# Reading the interface between a minibinder and Dabb

The binder covers a mixed surface on Dabb, a protein from Burkholderia: a helix bearing both nonpolar and charged side chains, a neighbouring strand, and the loops around them. The binder itself has 84 residues arranged in three helices.

Target sequence: MSVSGAVKKGVSSLDGQNDSLFYTPFFLGWTRFPVNASERRKGTKCPTGKGFRQIAELTRTGANEVIRHIVMWKLKETAEGATRAQNALKLKDKLEACRGIVPGLLHLEVGLATPGLEATYDVVLVSDFADKAALDAYQVHPVHEDVKKFVSAVRQSRECIDYLVDDAR

Starting binder sequence: SEEAFDAVLDAFENLAEYNGVDLLDPNDPDAQELLVNMLDYLTLFNRYLKTGRPFSKREQEVTEALNAAMERVERRAEAEAAAQ

This is the structural model for those sequences.
């Protein structure tokens, strides 16, 4: 059996046992790739294993623990020509635009205070990062810098905690 | 296993090549989105391989985002082929 045949069997075998879990991309579309015309393949800028594989190999050595980054803001009653409620929606939109802006930003959730529930803050961000490097890259990213500019104009206060999410080991 | 991780890497490269996507093209937003989600998936998959811990409910969002990004480049490639 060829090496290529063994790889195909290995990926295929992920579906029946421990990988009946739906999060493997192989079973959602891999087997139905149409054969591309050679013209599209002439975009030879495709990572042929040199650049992409080098970057992807770094994921093999990452830390096992996730950093959870939680921030809560109180907003000014009025600011930037808008009410607290209007600015909370704008902040939510700007924070959600940060989804996927850096590798290692694994989860991003924004909550708004719900009428009828106790809330001493107006907006909360709950996010998960693969490691500190991902968190640092996020915090200096231009999309995030836009969020910082807006939030500094509309916030009354900010509280933050970062902590490691325990591994079940 | 190392074989499982390498199989996913191979699948990701094959998907990009088949659809004519340069994953490292800084001027291709679809490629950028696909790359970020592929790397996030590999990070979580490697952790699964090392620890046996399945993706949490939050982490399954990465799989969903990856699938969506893959579908987008597939649709793009099909549209480009049809326009030829």
């Amino acid at each position: 059996m060829s090496v290529s045949g063994a790889v195909k069997k290995g990926v295929s075998s992920l579906d029946g046992q421990n990988d009946s879990l739906f999060y493997t991309p192989f079973f959602l579309g891999w087997t139905r790739f149409p054969v591309n015309a050679s013209e599209r393949r002439k975009g030879t800028k495709c990572p042929t294993g040199k650049g992409f594989r080098q970057i992807a190999e770094l994921t093999r050595t990452g830390a096992n623990e996730v950093i959870r980054h939680i921030v809560m803001w109180k907003l000014k009653e009025t600011a930037e020509g808008a009410t607290r409620a209007q600015n909370a929606l704008k902040l939510k939109d700007k924070l959600e635009a940060c989804r996927g802006i850096v590798p290692g930003l694994l989860h991003l959730e924004v909550g708004l205070a719900t009428p009828g529930l106790e809330a001493t803050y107006d907006v909360v961000l709950v996010s998960d990062f693969a490691d500190k490097a991902a968190l640092d890259a996020y915090q200096v990213h231009p999309v995030h810098e836009d969020v910082k500019k807006f939030v500094s104009a509309v916030r009354q206060s900010r509280e933050c905690i970062d902590y490691l999410v325990d591994d079940a080991r | 296993s190392e074989e499982a991780f390498d199989a996913v890497l191979d699948a990701f490269e094959n998907l990009a090549e088949y659809n004519g996507v340069d994953l490292l093209d800084p001027n291709d937003p679809d490629a950028q989105e696909l790359l970020v989600n592929m790397l996030d998936y590999l990070t979580l998959f490697n952790r699964y391989l090392k620890t046996g811990r399945p993706f949490s409910k939050r982490e399954q969002e990465v799989t969903e985002a990856l699938n969506a990004a893959m579908e987008r480049v597939e649709r793009r490639a099909e549209a480009e082929a049809a326009a030829q």

All structures and outcomes here are computed rather than measured, with each change judged by how a model rates the predicted interface. Each trial makes one or more replacements in the reference, meaning the best binder so far.

## Helices 1 and 2 against the target's loops

Q: What happens with A to G at position 11 and V to E at position 36? Binder A11 has no consistent partner, while V36 rests against target G100 and P103.

A: The variant ranks worse, and the starting design remains the reference. The model cannot place it reliably, so there are no new contacts to read. Glycine may loosen helix 1, and a charge may suit the nonpolar loop poorly, but the trial cannot separate these effects.

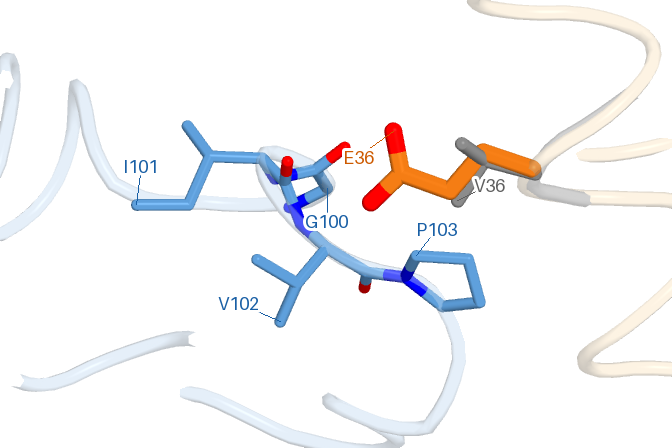
V to E at position 36, overlaid on the earlier pose, with the old side chain gray, the new one orange and target G100 through P103 blue. Throughout, dashed lines are the polar contacts of just the one model drawn; the text follows the consensus of the predictions, so the two can differ.

Q: What about L to F at position 15 with V to I at position 36? Binder L15 touches target F33, and V36 meets target G100 and P103.

A: This pair is expected to enhance affinity and becomes the reference. In a shifted pose, binder F15 meets target W30, I36 lies along target G100 through P103, and binder Y18 reaches target R40. Larger nonpolar side chains plausibly fill the space better, though neither replacement can take the credit alone.

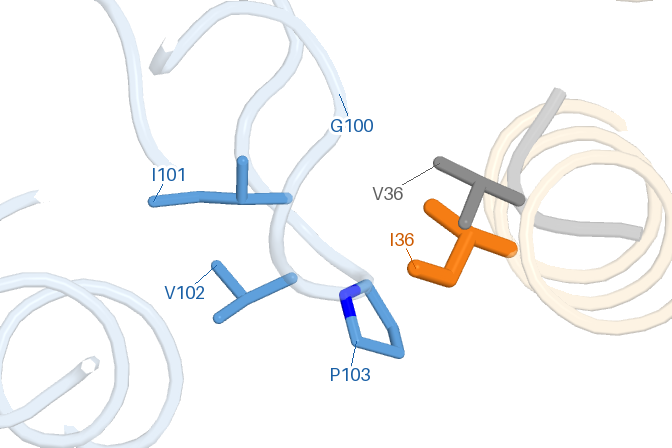
V to I at position 36, beside target G100, I101, V102 and P103.

## Around the target's helix and strand

Q: How does the binder respond to D to G at position 10 and L to S at position 44? D10, on helix 1, forms a salt bridge with target R53, and L44, on helix 2, leans on target L106.

A: It ranks far worse, so neither replacement is kept. No dependable pose emerges. Losing a charge pair, losing a nonpolar contact and putting flexible glycine in a helix could each contribute.

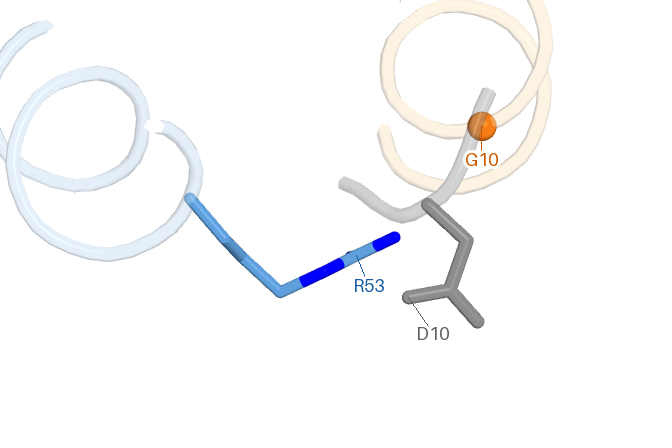
D to G at position 10, with target R53.

Q: Suppose we take E to F at position 13 and R to K at position 58? Binder E13 touches target F52 and makes a salt bridge with R53. Binder R58, on helix 3, hydrogen-bonds to target H107 and pairs with D128, although it lies near the target's positively charged R68.

A: The combination is expected to hurt greatly, and the reference stands. The variant's placement is uncertain. Phenylalanine cannot form a salt bridge, and lysine keeps arginine's charge without its broad hydrogen-bonding group, so either could be responsible.

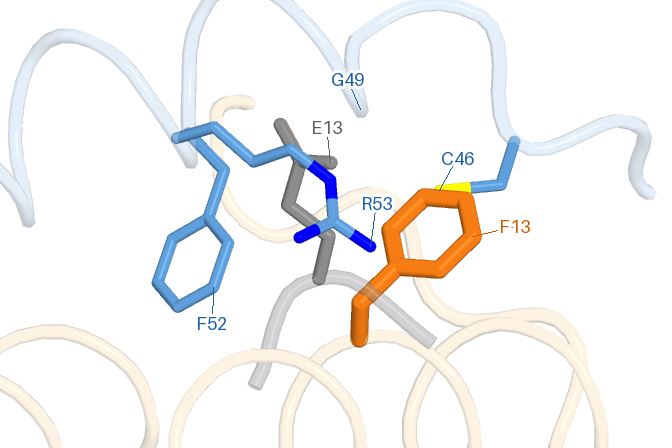
E to F at position 13, near target C46, G49, F52 and R53.

Q: What follows from K to P at position 50? This lysine, late in helix 2, only grazes target R60, T61 and G62.

A: Predicted affinity falls sharply, and the replacement is dropped. The model finds no convincing pose. With so little contact to lose, the likely cause is the backbone: proline lacks the amide hydrogen that a helix uses and may distort this end of it.

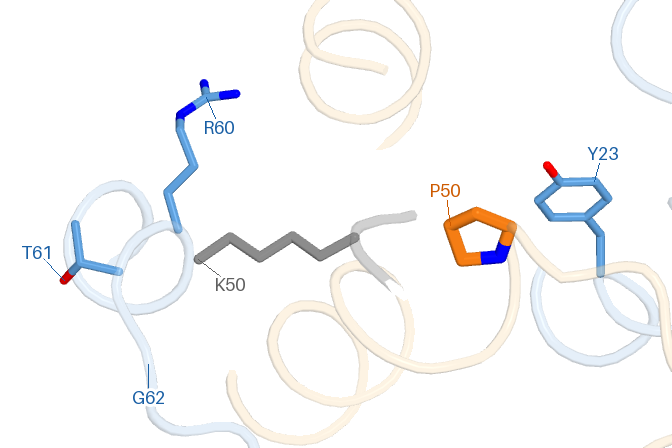
K to P at position 50, overlaid on the earlier pose, with target Y23, R60, T61 and G62.

Q: What does L to N at position 9 do? This helix 1 leucine sits against target F52 and R53.

A: The ranking hardly moves, and the reference keeps its leucine. Binder N9 still touches target R53 but leaves F52. Elsewhere, binder R58 loses its hydrogen bond to target H107, while gains include a salt bridge from binder R47 to target D167. These changes may offset one another.

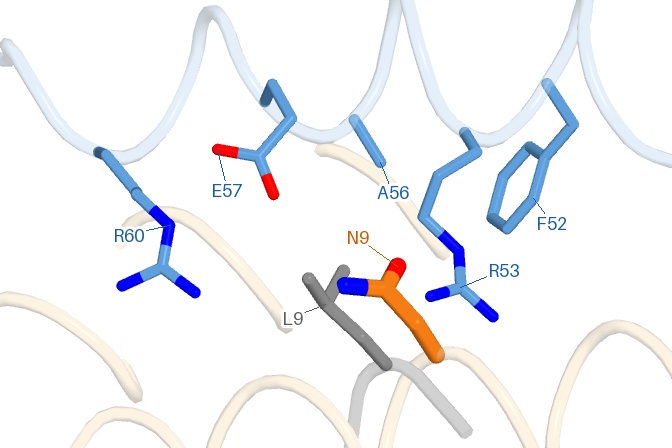
L to N at position 9, among target F52, R53, A56, E57 and R60.

## Polar side chains along the binder's helices

Q: How does D to N at position 40 fare? This helix 2 aspartate hydrogen-bonds to the backbone of target G104 and touches L106.

A: It ranks better and is carried forward. The pose adjusts, and N40 keeps those contacts while also bonding to the backbone of target L105. Binder E61 also gains a salt bridge with target R99. Asparagine is about the size of aspartate but can donate hydrogen bonds as well as accept them, which probably suits this exposed backbone.

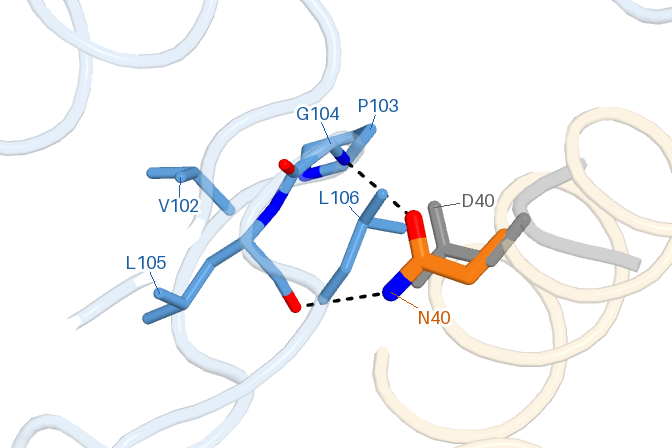
D to N at position 40, alongside target V102 through L106.

Q: And E to T at position 17? This helix 1 glutamate has no lasting contact with the target.

A: Predicted affinity is essentially unchanged, so E17 stays. The threonine merely brushes target E39, R40 and P47, probably too lightly to matter.

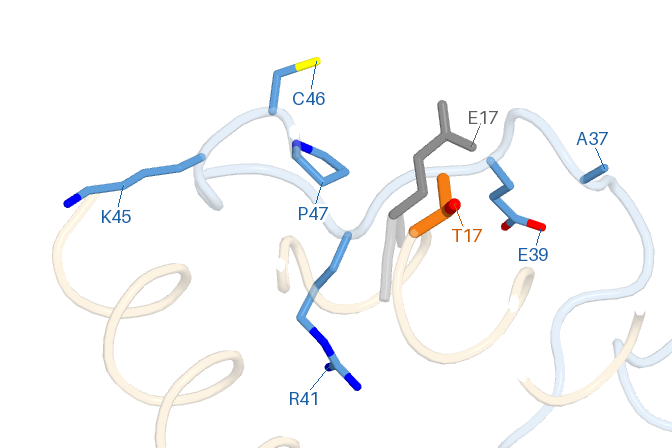
E to T at position 17, with target A37, E39, R41 and P47.

Q: What would you expect from E to Q at position 61? On helix 3, E61 forms a salt bridge with target R99 and hydrogen-bonds to target H107 and the backbone of L108.

A: The replacement is expected to help, and it joins the reference. Q61 still rests on target H107 and bonds to the L108 backbone, but the salt bridge and the hydrogen bond to H107 disappear. The contacts do not explain the gain. One possibility is that a neutral amide costs less to withdraw from water than a charged group.

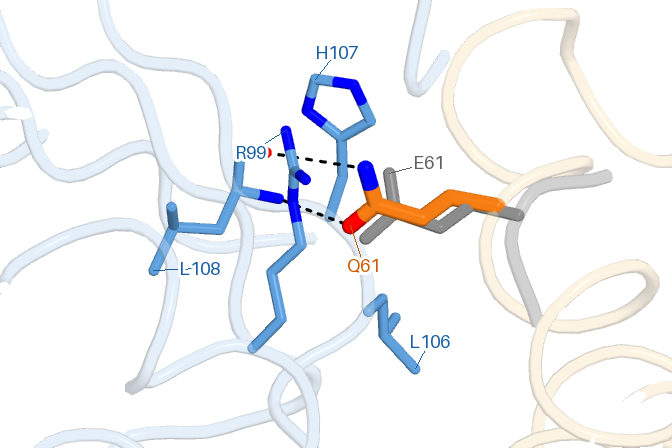
E to Q at position 61, beside target R99, L106, H107 and L108.

Q: What comes of E to Q at position 13 with V to M at position 62? Binder E13 pairs with target R53, and binder V62 sits on target L106.

A: The pair ranks far worse and is set aside. Q13 still touches and hydrogen-bonds to target R53, without the charge pairing, while M62 scarcely reaches target L106. Binder L44 also loses target L106, and Q61 loses target H107 and L108. The missing charge may matter, but so may a longer side chain unsettling the strand contacts.

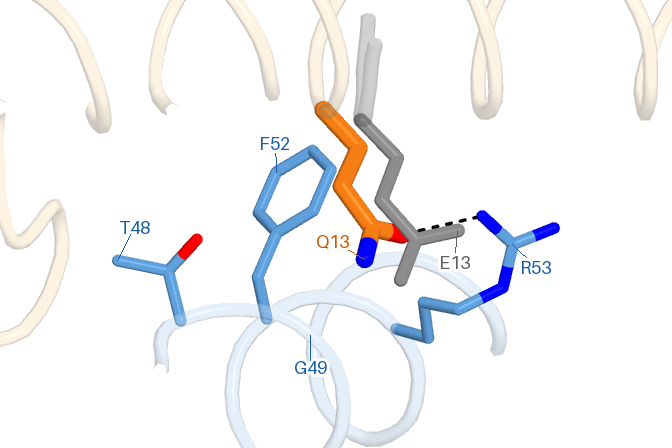
E to Q at position 13, near target T48, G49, F52 and R53.

## Aromatic and aliphatic side chains

Q: What is the effect of F to D at position 12? This helix 1 ring lies against target W30 and F52.

A: It is expected to reduce affinity, so F12 remains. The aspartate only skims target G49, and the binder moves. Binder F15 now meets target F52, but binder F5 loses target R60 and Y18 loses its backbone bond to target R41. A small charged group is probably a poor partner for these aromatic rings.

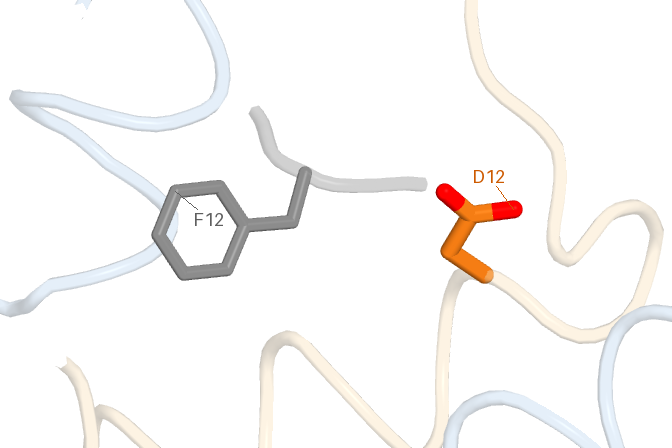
F to D at position 12, with the old binder overlaid on the new pose and no target residue near enough to draw.

Q: Where do L to F at position 23 and Y to F at position 48 lead? Binder L23, in a loop, touches target F52 and bonds through its backbone to target T48. Y48, on helix 2, has no regular target partner.

A: The variant ranks about level and is not adopted. Binder F23 still meets target F52, and F48 remains unengaged. Binder Y18 loses its backbone bond to target R41, and L24 leaves target G51. Preserving nonpolar cover over F52 may be what matters in this loop.

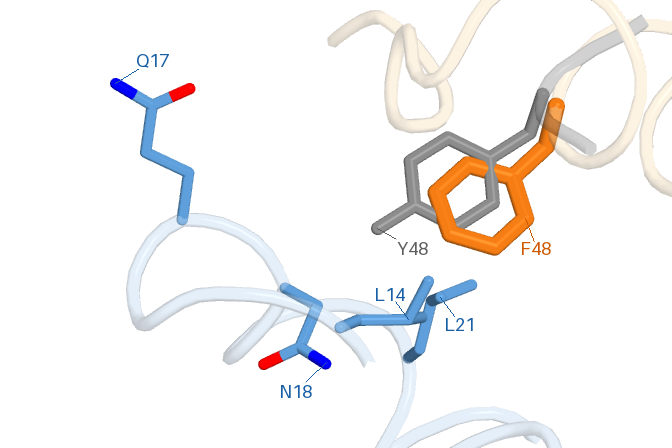
Y to F at position 48, with target L14, Q17, N18 and L21.

Q: How about Y to K at position 41 with L to Q at position 42? On helix 2, Y41 lightly touches target T24, and L42 presses against target T59.

A: A large loss of affinity is predicted, and the reference holds. In an altered pose, K41 lies against target F26, which Q42 only grazes. Binder N46 no longer rests on target R60, and R58 loses a salt bridge with target E109. Making this stretch more polar may unseat the helix, though the share of each replacement is unknown.

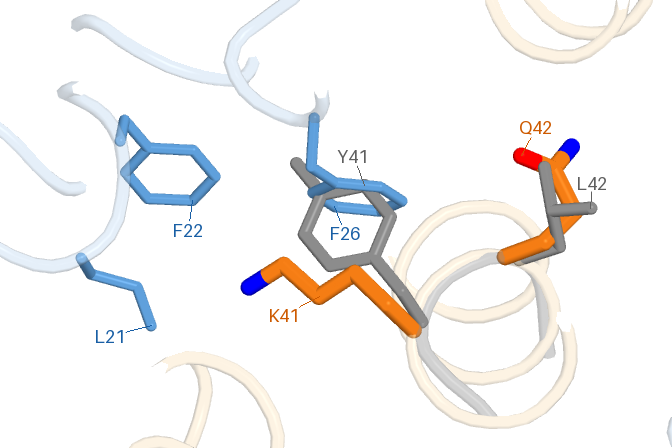
Y to K at position 41 and L to Q at position 42, with the old binder overlaid on the new pose beside target L21, F22 and F26.

## Backbone contacts and nearby packing

Q: What do L to S at position 24 and K to Q at position 50 bring? Binder L24 touches target G51, and binder K50 now hydrogen-bonds to the backbone of target R60.

A: Together they are expected neither to help nor to hurt, and the reference is unchanged. S24 makes faint contact with target G49, while Q50 keeps the backbone bond. Tolerance of glutamine supports the idea that proline's cost at position 50 comes from backbone geometry more than from lost charge.

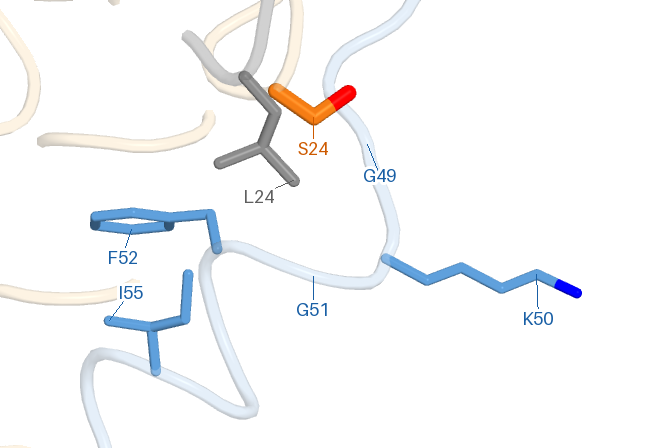
L to S at position 24, near target G49, K50, G51, F52 and I55.

Q: What happens with N to V at position 40? Binder N40 bonds to the backbone of target G104 and L105 and touches L106.

A: The variant ranks far worse, so asparagine stays. No trustworthy pose is available. Valine's side chain cannot hydrogen-bond, and its branching is less favourable in a helix. The order of asparagine, then aspartate, then valine is consistent with how well each can bond to this backbone.

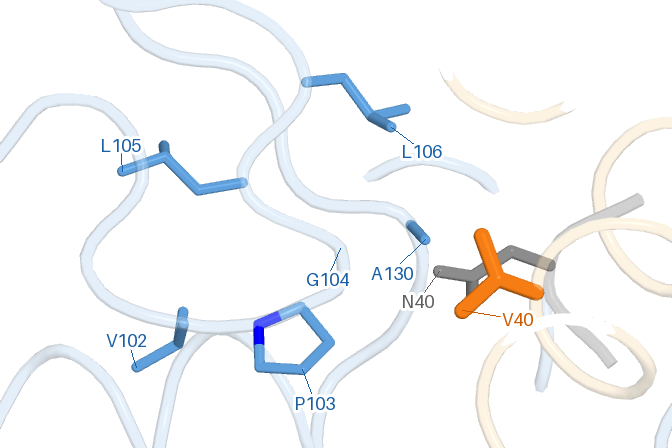
N to V at position 40, with target V102 through L106 and A130.

Q: How do L to A at position 35 and T to N at position 63 play out? L35, on helix 2, touches target F52, while T63, on helix 3, has no stable partner.

A: The ranking is about the same, and neither is retained. A35 still reaches target F52, and N63 meets target F27. Binder F12 loses target F52 and L42 loses target T59, but new contacts, such as binder L9 on target A56, may compensate.

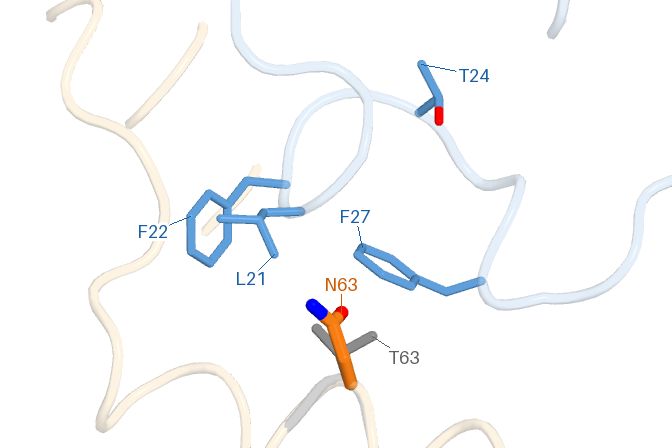
T to N at position 63, beside target L21, F22, T24 and F27.

## The whole interface

The best design carries L to F at position 15, V to I at position 36, D to N at position 40 and E to Q at position 61. It ranks far better than the start, and its interface is predicted with confidence.

Final binder sequence: SEEAFDAVLDAFENFAEYNGVDLLDPNDPDAQELLINMLNYLTLFNRYLKTGRPFSKREQQVTEALNAAMERVERRAEAEAAAQ

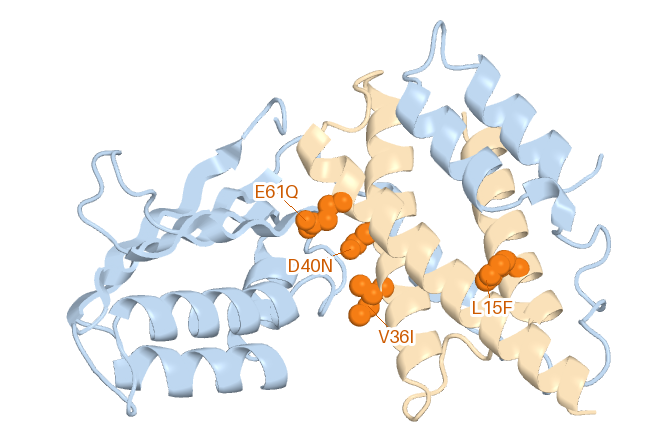
The final complex, with the target pale blue, the binder pale orange and the side chains that differ from the start as orange spheres.

The predictions most clearly favor neutral amides at binder positions 40 and 61, facing the target backbone from G104 to L108. Each is supported by a replacement made alone. They also favor nonpolar bulk: binder F12 against target W30 and F52 and, tested only as a pair, binder F15 and I36, which end up against target F33 and I101 through P103 respectively.

Paired trials suggest, less directly, keeping acids at binder positions 10 and 13 for target R53, arginine at 58 for target E109 and D128, leucine at 42 for target T59, and binder L44 and V62 around target L106. Binder positions 9, 17, 23, 24, 35, 48 and 63 tolerate the replacements tried, and position 50 accepts glutamine.

The predictions argue against proline at binder position 50, aspartate at 12 and valine at 40. More tentatively, they also disfavor glycine within helix 1 and a negative charge at position 36.